Designing an antibody Fv against a CENP-V/GFA domain-containing protein

The target is a CENP-V/GFA domain-containing protein from Alphaproteobacteria.

Target sequence: MKERHARCSCGALSLICQGEPALVSLCHCRECQRRTGSTYGIAAFFPRSEVEISGQATAYRRQADSGFEVTQHFCPRCGSTVYWEPLRKPEMIAVAVGAFADPDFPAPGKQVYTQHRHPWVAVPVD

Starting Fv, with each chain numbered sequentially: VH: EVQLVESGGGLVQPGGSLRLSCAASGFDIYYAWVHWVRQAPGKGLEWVASIQALGGYTSYADSVKGRFTISADTSKNTAYLQMNSLRAEDTAVYYCARNYVWDPSTDTLDSRFYWGQGTLVTVSS VL: DIQMTQSPSSLSASVGDRVTITCRASQSVGFNVAWYQQKPGKAPKLLIYSASKLESGVPSRFSGSRSGTDFTLTISSLQPEDFATYYCQQSRGGELTFGQGTKVEIK

Co-folded model of the target and the binder:
Amino acid sequence: MKERHARCSCGALSLICQGEPALVSLCHCRECQRRTGSTYGIAAFFPRSEVEISGQATAYRRQADSGFEVTQHFCPRCGSTVYWEPLRKPEMIAVAVGAFADPDFPAPGKQVYTQHRHPWVAVPVD
Amino acid sequence: EVQLVESGGGLVQPGGSLRLSCAASGFDIYYAWVHWVRQAPGKGLEWVASIQALGGYTSYADSVKGRFTISADTSKNTAYLQMNSLRAEDTAVYYCARNYVWDPSTDTLDSRFYWGQGTLVTVSS
Amino acid sequence: DIQMTQSPSSLSASVGDRVTITCRASQSVGFNVAWYQQKPGKAPKLLIYSASKLESGVPSRFSGSRSGTDFTLTISSLQPEDFATYYCQQSRGGELTFGQGTKVEIK
Repeated sequence: MKERHARCSCGALSLICQGEPALVSLCHCRECQRRTGSTYGIAAFFPRSEVEISGQATAYRRQADSGFEVTQHFCPRCGSTVYWEPLRKPEMIAVAVGAFADPDFPAPGKQVYTQHRHPWVAVPVD
Repeated sequence: EVQLVESGGGLVQPGGSLRLSCAASGFDIYYAWVHWVRQAPGKGLEWVASIQALGGYTSYADSVKGRFTISADTSKNTAYLQMNSLRAEDTAVYYCARNYVWDPSTDTLDSRFYWGQGTLVTVSS
Repeated sequence: DIQMTQSPSSLSASVGDRVTITCRASQSVGFNVAWYQQKPGKAPKLLIYSASKLESGVPSRFSGSRSGTDFTLTISSLQPEDFATYYCQQSRGGELTFGQGTKVEIK
């Protein structure tokens, strides 16, 4: 089974994810823009049982645009948000695709909240 | 070759202090989790403390909180367990172990546990 | 608090027997469960890591598997050198949790 390594910038918070992500989603919502400091965020969803977490994270709880609570986990040393736990899908862990730093990582299969998309951002996703 | 060598065990009276050392080779403890695990005579394995030097994180079992301090000297590639206010129930073989070693040059994470041979601590009057 | 409930606590078996030891986690621990063999007076020796991966130099008669929160160590054909105590261990959350151990004795 393929193993994928995701980490924060400094390496103190790492994930090992086994197998293929169940979903890869690109999100234009304003909270994903704020979280990433960019024009969108990309999440890969894995079953909790397929994710191994090494290191300590600081939790930040917020309400997503969907109305459900989301708990973001970031490295207290370098600030990178590596994963989060959507209350709506408690059996899943969402991992920041950029934390894998792997240009061969599976592409997003969908994008959401396109009403908040920057008009100069074009992505090859339906 | 990964090696962990514990030292500093011995006989100490109740209320006394002792410092254990775990000298590591074959990996850099800065990028690892290092653990102390103990085993009382005839008993199972009991986690004592953990340190991740890179992240600045330590954790302790409830049975040792406030009495034991785990630390690391990355320049000597050595972890330590300072044991204060020792009690008879602290008598055990103390093992050093490591896992989750990040290699920044290859960006790989080794989740395997490696163990030292242990050092005996006897707390007796 | 994660608990690892290991069973049985002891067993007697003959050379050539198939031996199965089980650990149940009290909640999801992912796949980072290890199995150790320990002989009297020796440090624990790693057999299986990441639930099912065989450590280098460990005989192929040892195998590990998981189903949900249940983790299993199997020795397909017990050998004389396999009489020892076996422990499971998880390491999620920066804390380690060990099972109580299973002593495998010669019948």

All structures and binding outcomes here are computational predictions, and none has been measured.

The first candidate changes heavy-chain tyrosine 100 to glutamate and aspartate 107 to phenylalanine, along with light-chain phenylalanine 31 to threonine and asparagine 32 to histidine. The modelled interaction gets much weaker, and no reliable complex is predicted. In the starting design, heavy-chain Tyr100 and light-chain Asn32 hydrogen-bond to target Glu52, heavy-chain Asp107 forms a salt bridge with target Arg7, and light-chain Phe31 rests on target Ile16, Gln18 and Glu50 through Glu52. The substitutions remove a charge pair and two aromatic rings and may put like charges together, but their effects cannot be separated.

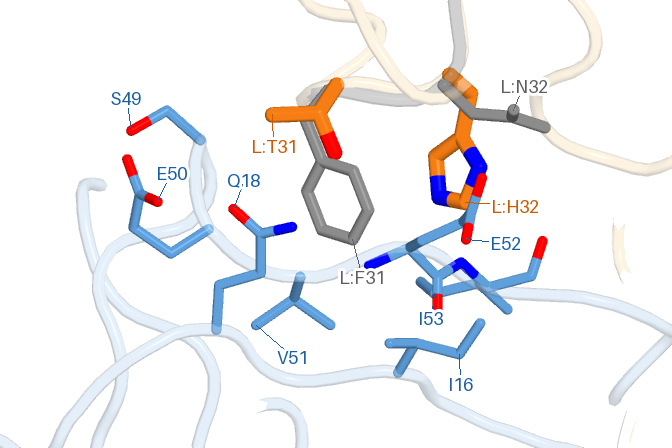
Light-chain phenylalanine 31 to threonine and asparagine 32 to histidine are overlaid on the earlier pose near target Ile16, Gln18 and Glu52, with old side chains gray, new ones orange and target residues blue. The close-ups each come from a single predicted structure, whose polar contacts are dashed; the discussion ignores those that don't recur across predictions.

The next candidate changes light-chain glycine 30 to serine, in CDR-L1. The modelled interaction gets stronger, and this becomes the current lead. Glycine only grazes target Arg48, Ser49 and Val51, whereas serine sits against target Glu52. A small polar side chain probably fills a gap here without crowding its neighbors.

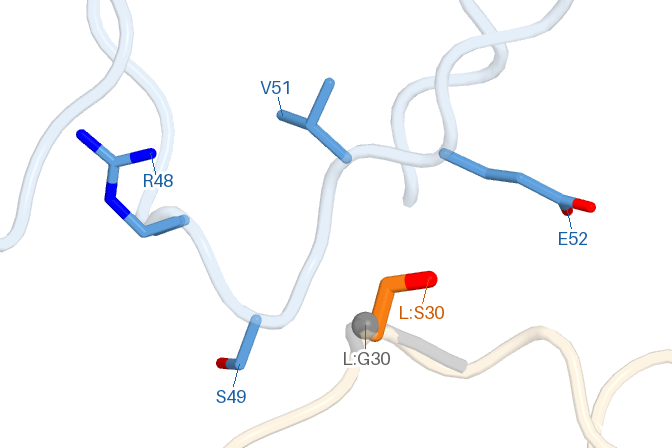
Light-chain glycine 30 to serine is shown with target Arg48, Ser49, Val51 and Glu52.

Heavy-chain leucine 54 to isoleucine, in CDR-H2, comes together with light-chain asparagine 32 to glycine. The pair is computed to be favorable and is carried forward. Leucine lies against target Gly11 and Ala12; isoleucine keeps the Ala12 contact and makes a backbone hydrogen bond to target Arg77, a bond the starting design also has. Light-chain Gly32 bonds to target Glu52 through its backbone, replacing the asparagine's bond. Removing that side chain may let the loop settle closer, although either substitution could account for the gain.

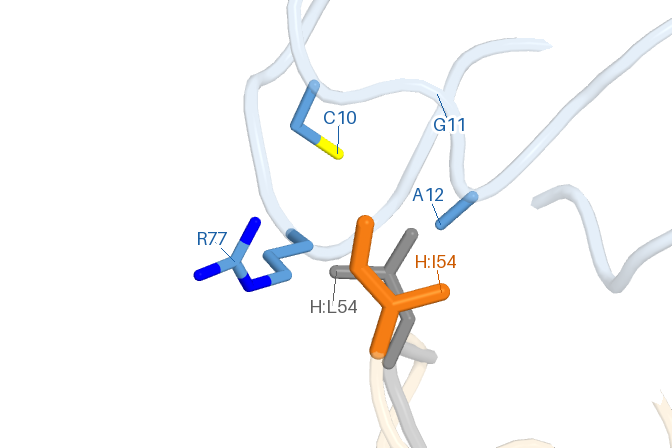
Heavy-chain leucine 54 to isoleucine is shown with target Cys10, Gly11, Ala12 and Arg77.

Another candidate changes heavy-chain tyrosine 57 to tryptophan and light-chain serine 30 to tyrosine. The modelled interaction gets weaker, so the current lead stays. Heavy-chain Trp57 keeps the contact with target Gln56 and adds Pro76. Light-chain Ser30 touches target Ser49 and hydrogen-bonds to Glu52 in the lead, but tyrosine reaches instead to target Arg48, Ile53, Ile93 and Glu85. Meanwhile light-chain Phe31 loses target Ile16, Gln18 and Glu50. New contacts may therefore come at the expense of more useful ones next door.

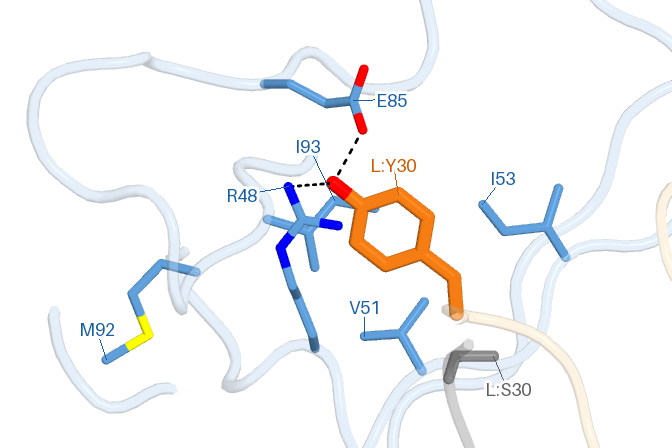
Light-chain serine 30 to tyrosine is shown near target Arg48, Ile53, Glu85 and Ile93, with the old binder overlaid on the new pose.

Light-chain phenylalanine 31 to asparagine is tested alone. It is computed to be strongly unfavorable, leaving no dependable pose. The phenyl ring spans target Ile16, Gln18, Glu50, Val51 and Glu52. Several of these are polar, but their carbon chains still offer surface for a flat hydrophobic group, which a short amide presumably cannot cover.

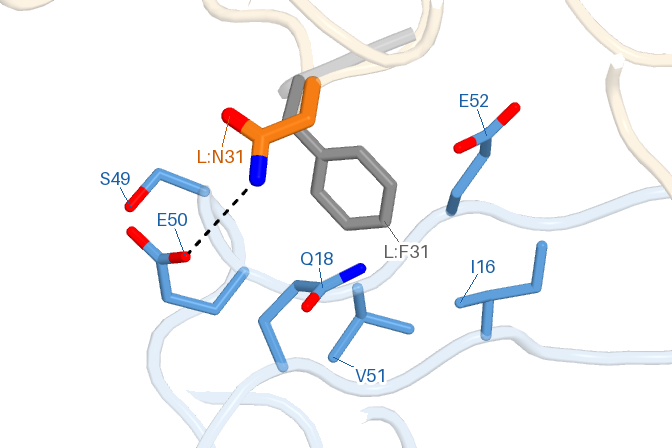
Light-chain phenylalanine 31 to asparagine is shown with target Ile16, Gln18, Glu50, Val51 and Glu52.

With heavy-chain tryptophan 102 to valine and light-chain phenylalanine 31 to tryptophan, the modelled interaction gets far weaker. The Fv cannot be placed with confidence. Heavy-chain Trp102, in CDR-H3, covers target Arg7, Cys10 and Gly11, a reach that valine lacks. Tryptophan at light-chain 31 preserves aromatic character but may be too large for the site. Either substitution could be responsible.

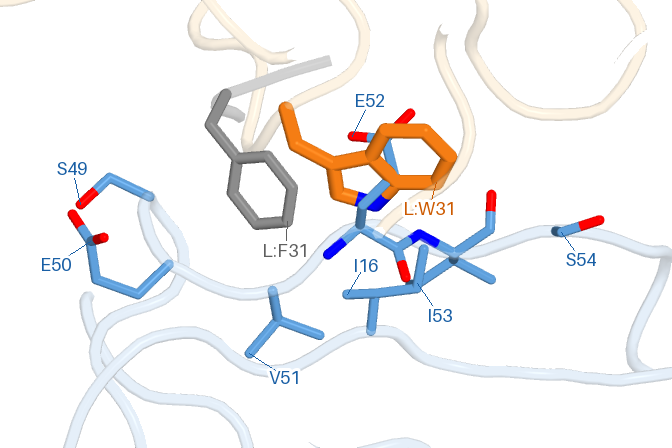
Light-chain phenylalanine 31 to tryptophan is overlaid on the earlier pose near target Ile16, Glu50, Val51 and Glu52.

A heavy-chain candidate combines valine 34 to isoleucine, asparagine 99 to glycine, tyrosine 100 to tryptophan and leucine 109 to isoleucine. The modelled interaction gets stronger, and all four substitutions enter the current lead. Tyr100 contacts target Ile16, Glu52 and Ser54 and hydrogen-bonds to Glu52. Tryptophan gives up that bond but extends over target Ser14 and Leu15 as well, suggesting that broad coverage suits these strands. Ile109 keeps leucine's contacts with target His5 and Ile16, while positions 34 and 99 have no lasting contact before or after.

Elsewhere, heavy-chain Ile54 gains packing on target Cys10 and Arg77, light-chain Ser30 gains a bond to the backbone of target Ser49, and light-chain Gly93 loses its bond to target Gln56. The gain belongs to the combination.

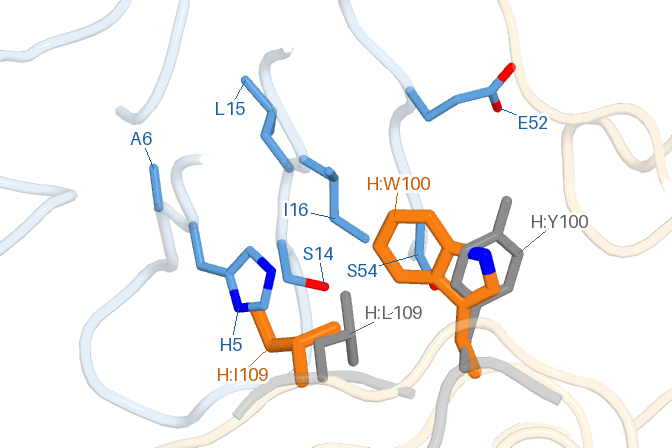
Heavy-chain tyrosine 100 to tryptophan and leucine 109 to isoleucine are shown with target His5, Ser14, Leu15, Ile16, Glu52 and Ser54.

Changing light-chain arginine 92 to lysine, in CDR-L3, leaves the modelled interaction about the same, and it is not adopted. Arg92 bonds to the backbone of target Val51 in the starting design, but has no persistent contact in the current lead, and neither does lysine. Heavy-chain Trp100 loses its contact with target Ser14, at little apparent cost.

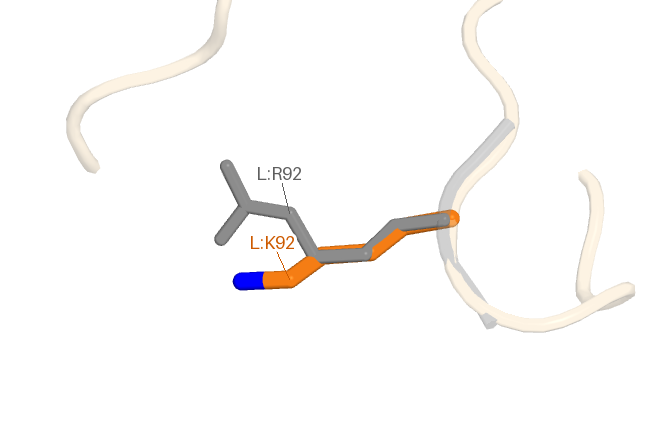
Light-chain arginine 92 to lysine is shown, with no target residue near enough to draw.

Light-chain glycine 32 to glutamate is computed to be highly unfavorable. No trustworthy complex emerges. Glycine offers its backbone to target Glu52, and glutamate would bring both bulk and a negative charge beside that carboxylate. Crowding and repulsion are both plausible explanations.

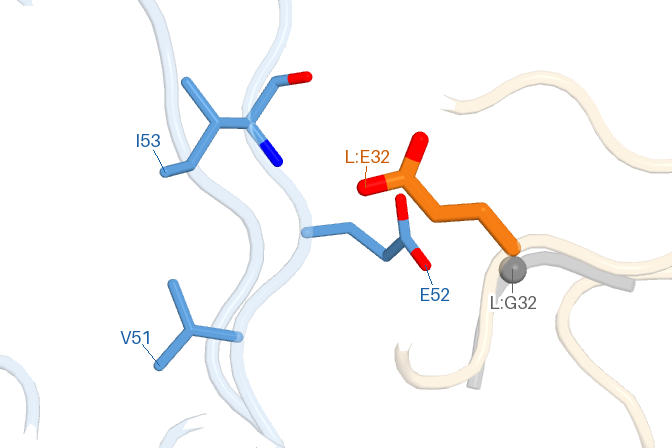
Light-chain glycine 32 to glutamate is overlaid on the earlier pose near target Val51, Glu52 and Ile53.

The next candidate changes heavy-chain tyrosine 31 to leucine and tyrosine 57 to lysine, plus light-chain serine 30 to methionine and serine 91 to histidine. The modelled interaction gets much weaker, with no settled pose. In the lead, heavy-chain Tyr31 and light-chain Ser91 only brush the target, while heavy-chain Tyr57 rests on target Gln56. Light-chain Ser30 hydrogen-bonds to the backbone of target Ser49 and Val51. Methionine has no hydroxyl for such bonds, making it a suspect, though an unproven one.

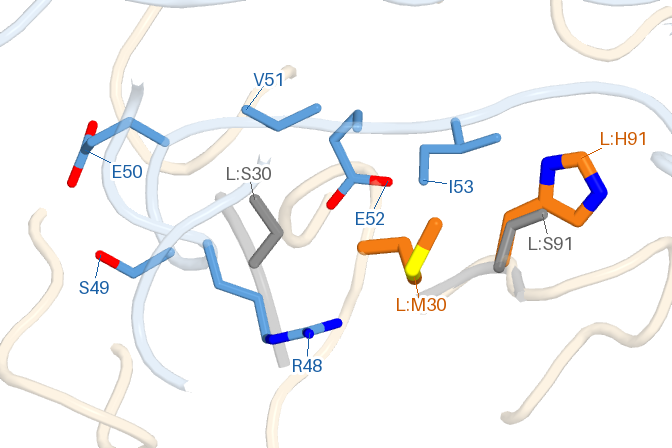
Light-chain serine 30 to methionine and serine 91 to histidine are overlaid on the earlier pose near target Ser49, Val51 and Glu52.

Light-chain serine 30 to isoleucine, on its own, makes the modelled interaction far weaker. Isoleucine trades serine's backbone hydrogen bonds for packing against target Arg48, Ile53 and Ile93. Although light-chain Ser50 and Lys53 gain bonds, light-chain Phe31 loses target Ile16, and heavy-chain Ile54 loses its packing on target Cys10 and Arg77. As with tyrosine, a larger residue here seems to disturb the surrounding fit.

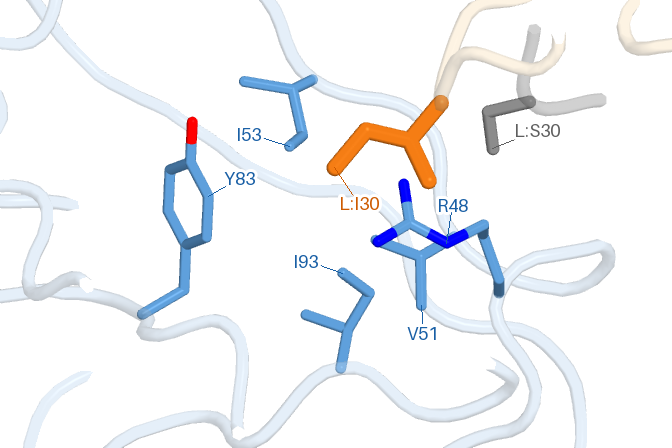
Light-chain serine 30 to isoleucine is shown near target Arg48, Ile53 and Ile93, with the old binder overlaid on the new pose.

Another candidate changes heavy-chain isoleucine 54 to leucine, tryptophan 100 to tyrosine and tryptophan 102 to tyrosine, with light-chain serine 30 to glycine. The set is computed to be strongly unfavorable, and the pose shifts. Three substitutions restore starting residues. Heavy-chain Leu54 gains target Gly11 but no longer packs on Cys10 or Arg77, heavy-chain Tyr100 gives up target Ser14 through Ile16, and light-chain Gly30 loses serine's bonds. Heavy-chain Tyr102 adds a hydrogen bond to target Arg7 but loses Cys10. Both tyrosines make hydrogen bonds, yet these apparently do not offset the combined losses.

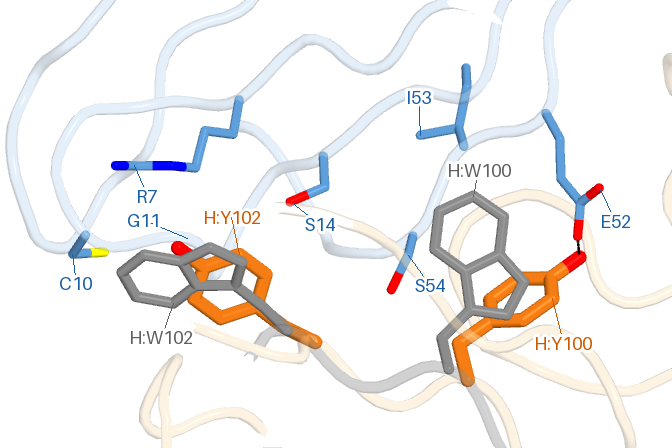
Heavy-chain tryptophan 100 to tyrosine and tryptophan 102 to tyrosine are shown with target Arg7, Cys10, Gly11, Ser14, Glu52 and Ser54.

Heavy-chain tyrosine 30 to leucine and tyrosine 31 to glutamate are joined by light-chain serine 30 to arginine and phenylalanine 31 to tyrosine. The modelled interaction gets much weaker, and the placement becomes uncertain. Leucine cannot reproduce the hydrogen bond from heavy-chain Tyr30 to target Arg77, and arginine is far longer than the serine it replaces. Even the added hydroxyl at light-chain 31 may fit poorly, but this candidate cannot establish that.

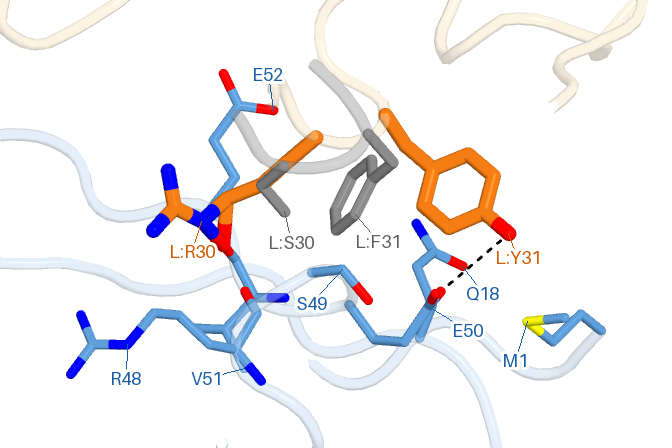
Light-chain phenylalanine 31 to tyrosine and serine 30 to arginine are shown with target Gln18, Arg48, Ser49, Glu50 and Glu52.

Heavy-chain glutamine 52 to glutamate, in CDR-H2, is computed to be very unfavorable. Glutamine hydrogen-bonds to the backbone of target Ala12, whereas glutamate merely touches that residue. The two have nearly the same shape, but only the amide can donate a hydrogen bond, which probably explains the difference. Heavy-chain Ile54 also loses packing on target Cys10 and Arg77, and light-chain Ser30 loses its bond to target Ser49.

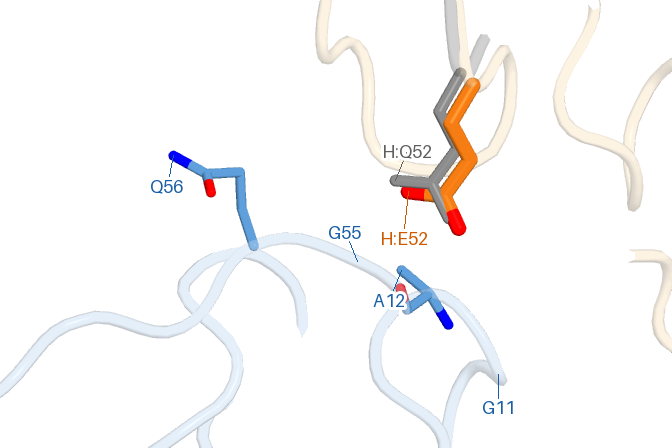
Heavy-chain glutamine 52 to glutamate is shown with target Gly11, Ala12, Gly55 and Gln56.

Heavy-chain isoleucine 109 to asparagine is paired with light-chain serine 30 to histidine. The modelled interaction gets weaker. Isoleucine packs on target His5 and Ile16; asparagine keeps Ile16 and forms hydrogen bonds with target His5, Ser14 and Leu15. Histidine, however, exchanges serine's bonds for contact with target Arg48, and light-chain Phe31 again loses target Ile16. This resembles the pattern with isoleucine at light-chain 30, so the effect of heavy-chain Asn109 itself remains unclear.

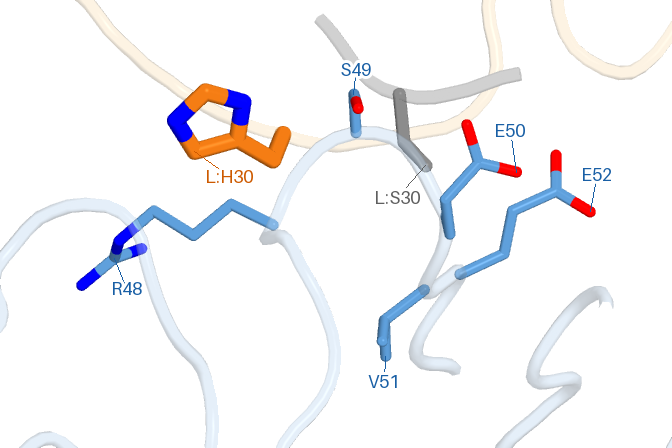
Light-chain serine 30 to histidine is shown with target Arg48, Ser49, Val51 and Glu52.

A further candidate changes heavy-chain aspartate 107 to serine, with light-chain phenylalanine 31 to isoleucine, glycine 32 to arginine and serine 91 to threonine. It is computed to be strongly unfavorable and yields no credible pose. The salt bridge to target Arg7 is no longer possible, and the ring over target Ile16 is gone. Arginine could in principle pair with target Glu52, but may not fit where glycine's backbone approaches so closely. No single cause can be assigned.

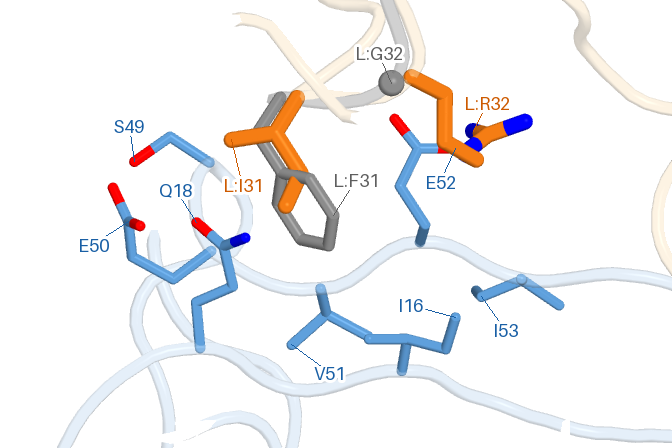
Light-chain phenylalanine 31 to isoleucine and glycine 32 to arginine are overlaid on the earlier pose near target Ile16, Gln18 and Glu52.

The best design overall carries heavy-chain Ile34, Ile54, Gly99, Trp100 and Ile109, with light-chain Ser30 and Gly32. Its modelled interaction is much stronger than that of the starting design, and its interface is predicted with confidence.

Final sequence: VH: EVQLVESGGGLVQPGGSLRLSCAASGFDIYYAWIHWVRQAPGKGLEWVASIQAIGGYTSYADSVKGRFTISADTSKNTAYLQMNSLRAEDTAVYYCARGWVWDPSTDTIDSRFYWGQGTLVTVSS VL: DIQMTQSPSSLSASVGDRVTITCRASQSVSFGVAWYQQKPGKAPKLLIYSASKLESGVPSRFSGSRSGTDFTLTISSLQPEDFATYYCQQSRGGELTFGQGTKVEIK

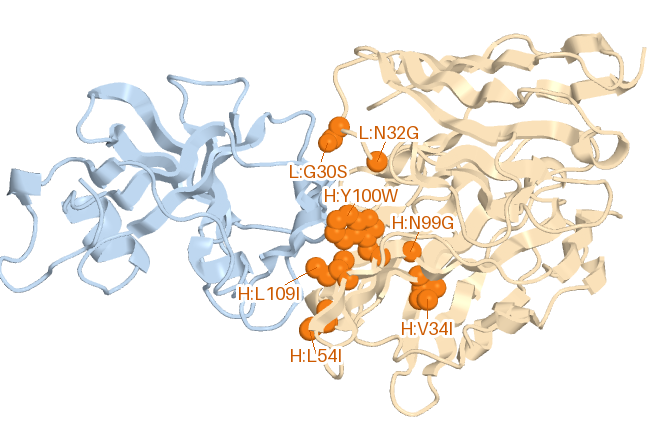
The whole final complex is shown with the target pale blue, the binder pale orange and the side chains that differ from the start as orange spheres.

For this target, the predictions favor a closely fitted CDR-L1 along target Ser49 through Glu52: a small hydrogen-bonding serine at light-chain 30, phenylalanine at 31 and glycine at 32. They also favor an amide donor at heavy-chain 52, facing the backbone of target Ala12. Single substitutions support each of these preferences.

The remaining evidence comes from combinations and from the predicted structure. It favors broad aromatic rings at heavy-chain 100 and 102, over the target's Ser14 to Ile16 strand and its Arg7 to Gly11 region, and a branched hydrophobic residue at heavy-chain 54. Isoleucine at heavy-chain 109 covers target His5 and Ile16. The best design also retains hydrogen bonds from heavy-chain Tyr30 and Trp33 to target Arg77 and Ser54, and salt bridges from heavy-chain Asp107 to target Arg7, light-chain Lys53 to target Glu3, and light-chain Arg66 to target Glu50.

The predictions argue against bulk at light-chain 30, replacing the phenyl ring at light-chain 31, and negative charge at light-chain 32 or heavy-chain 52. Above all, they favor judging a new contact together with whatever it displaces.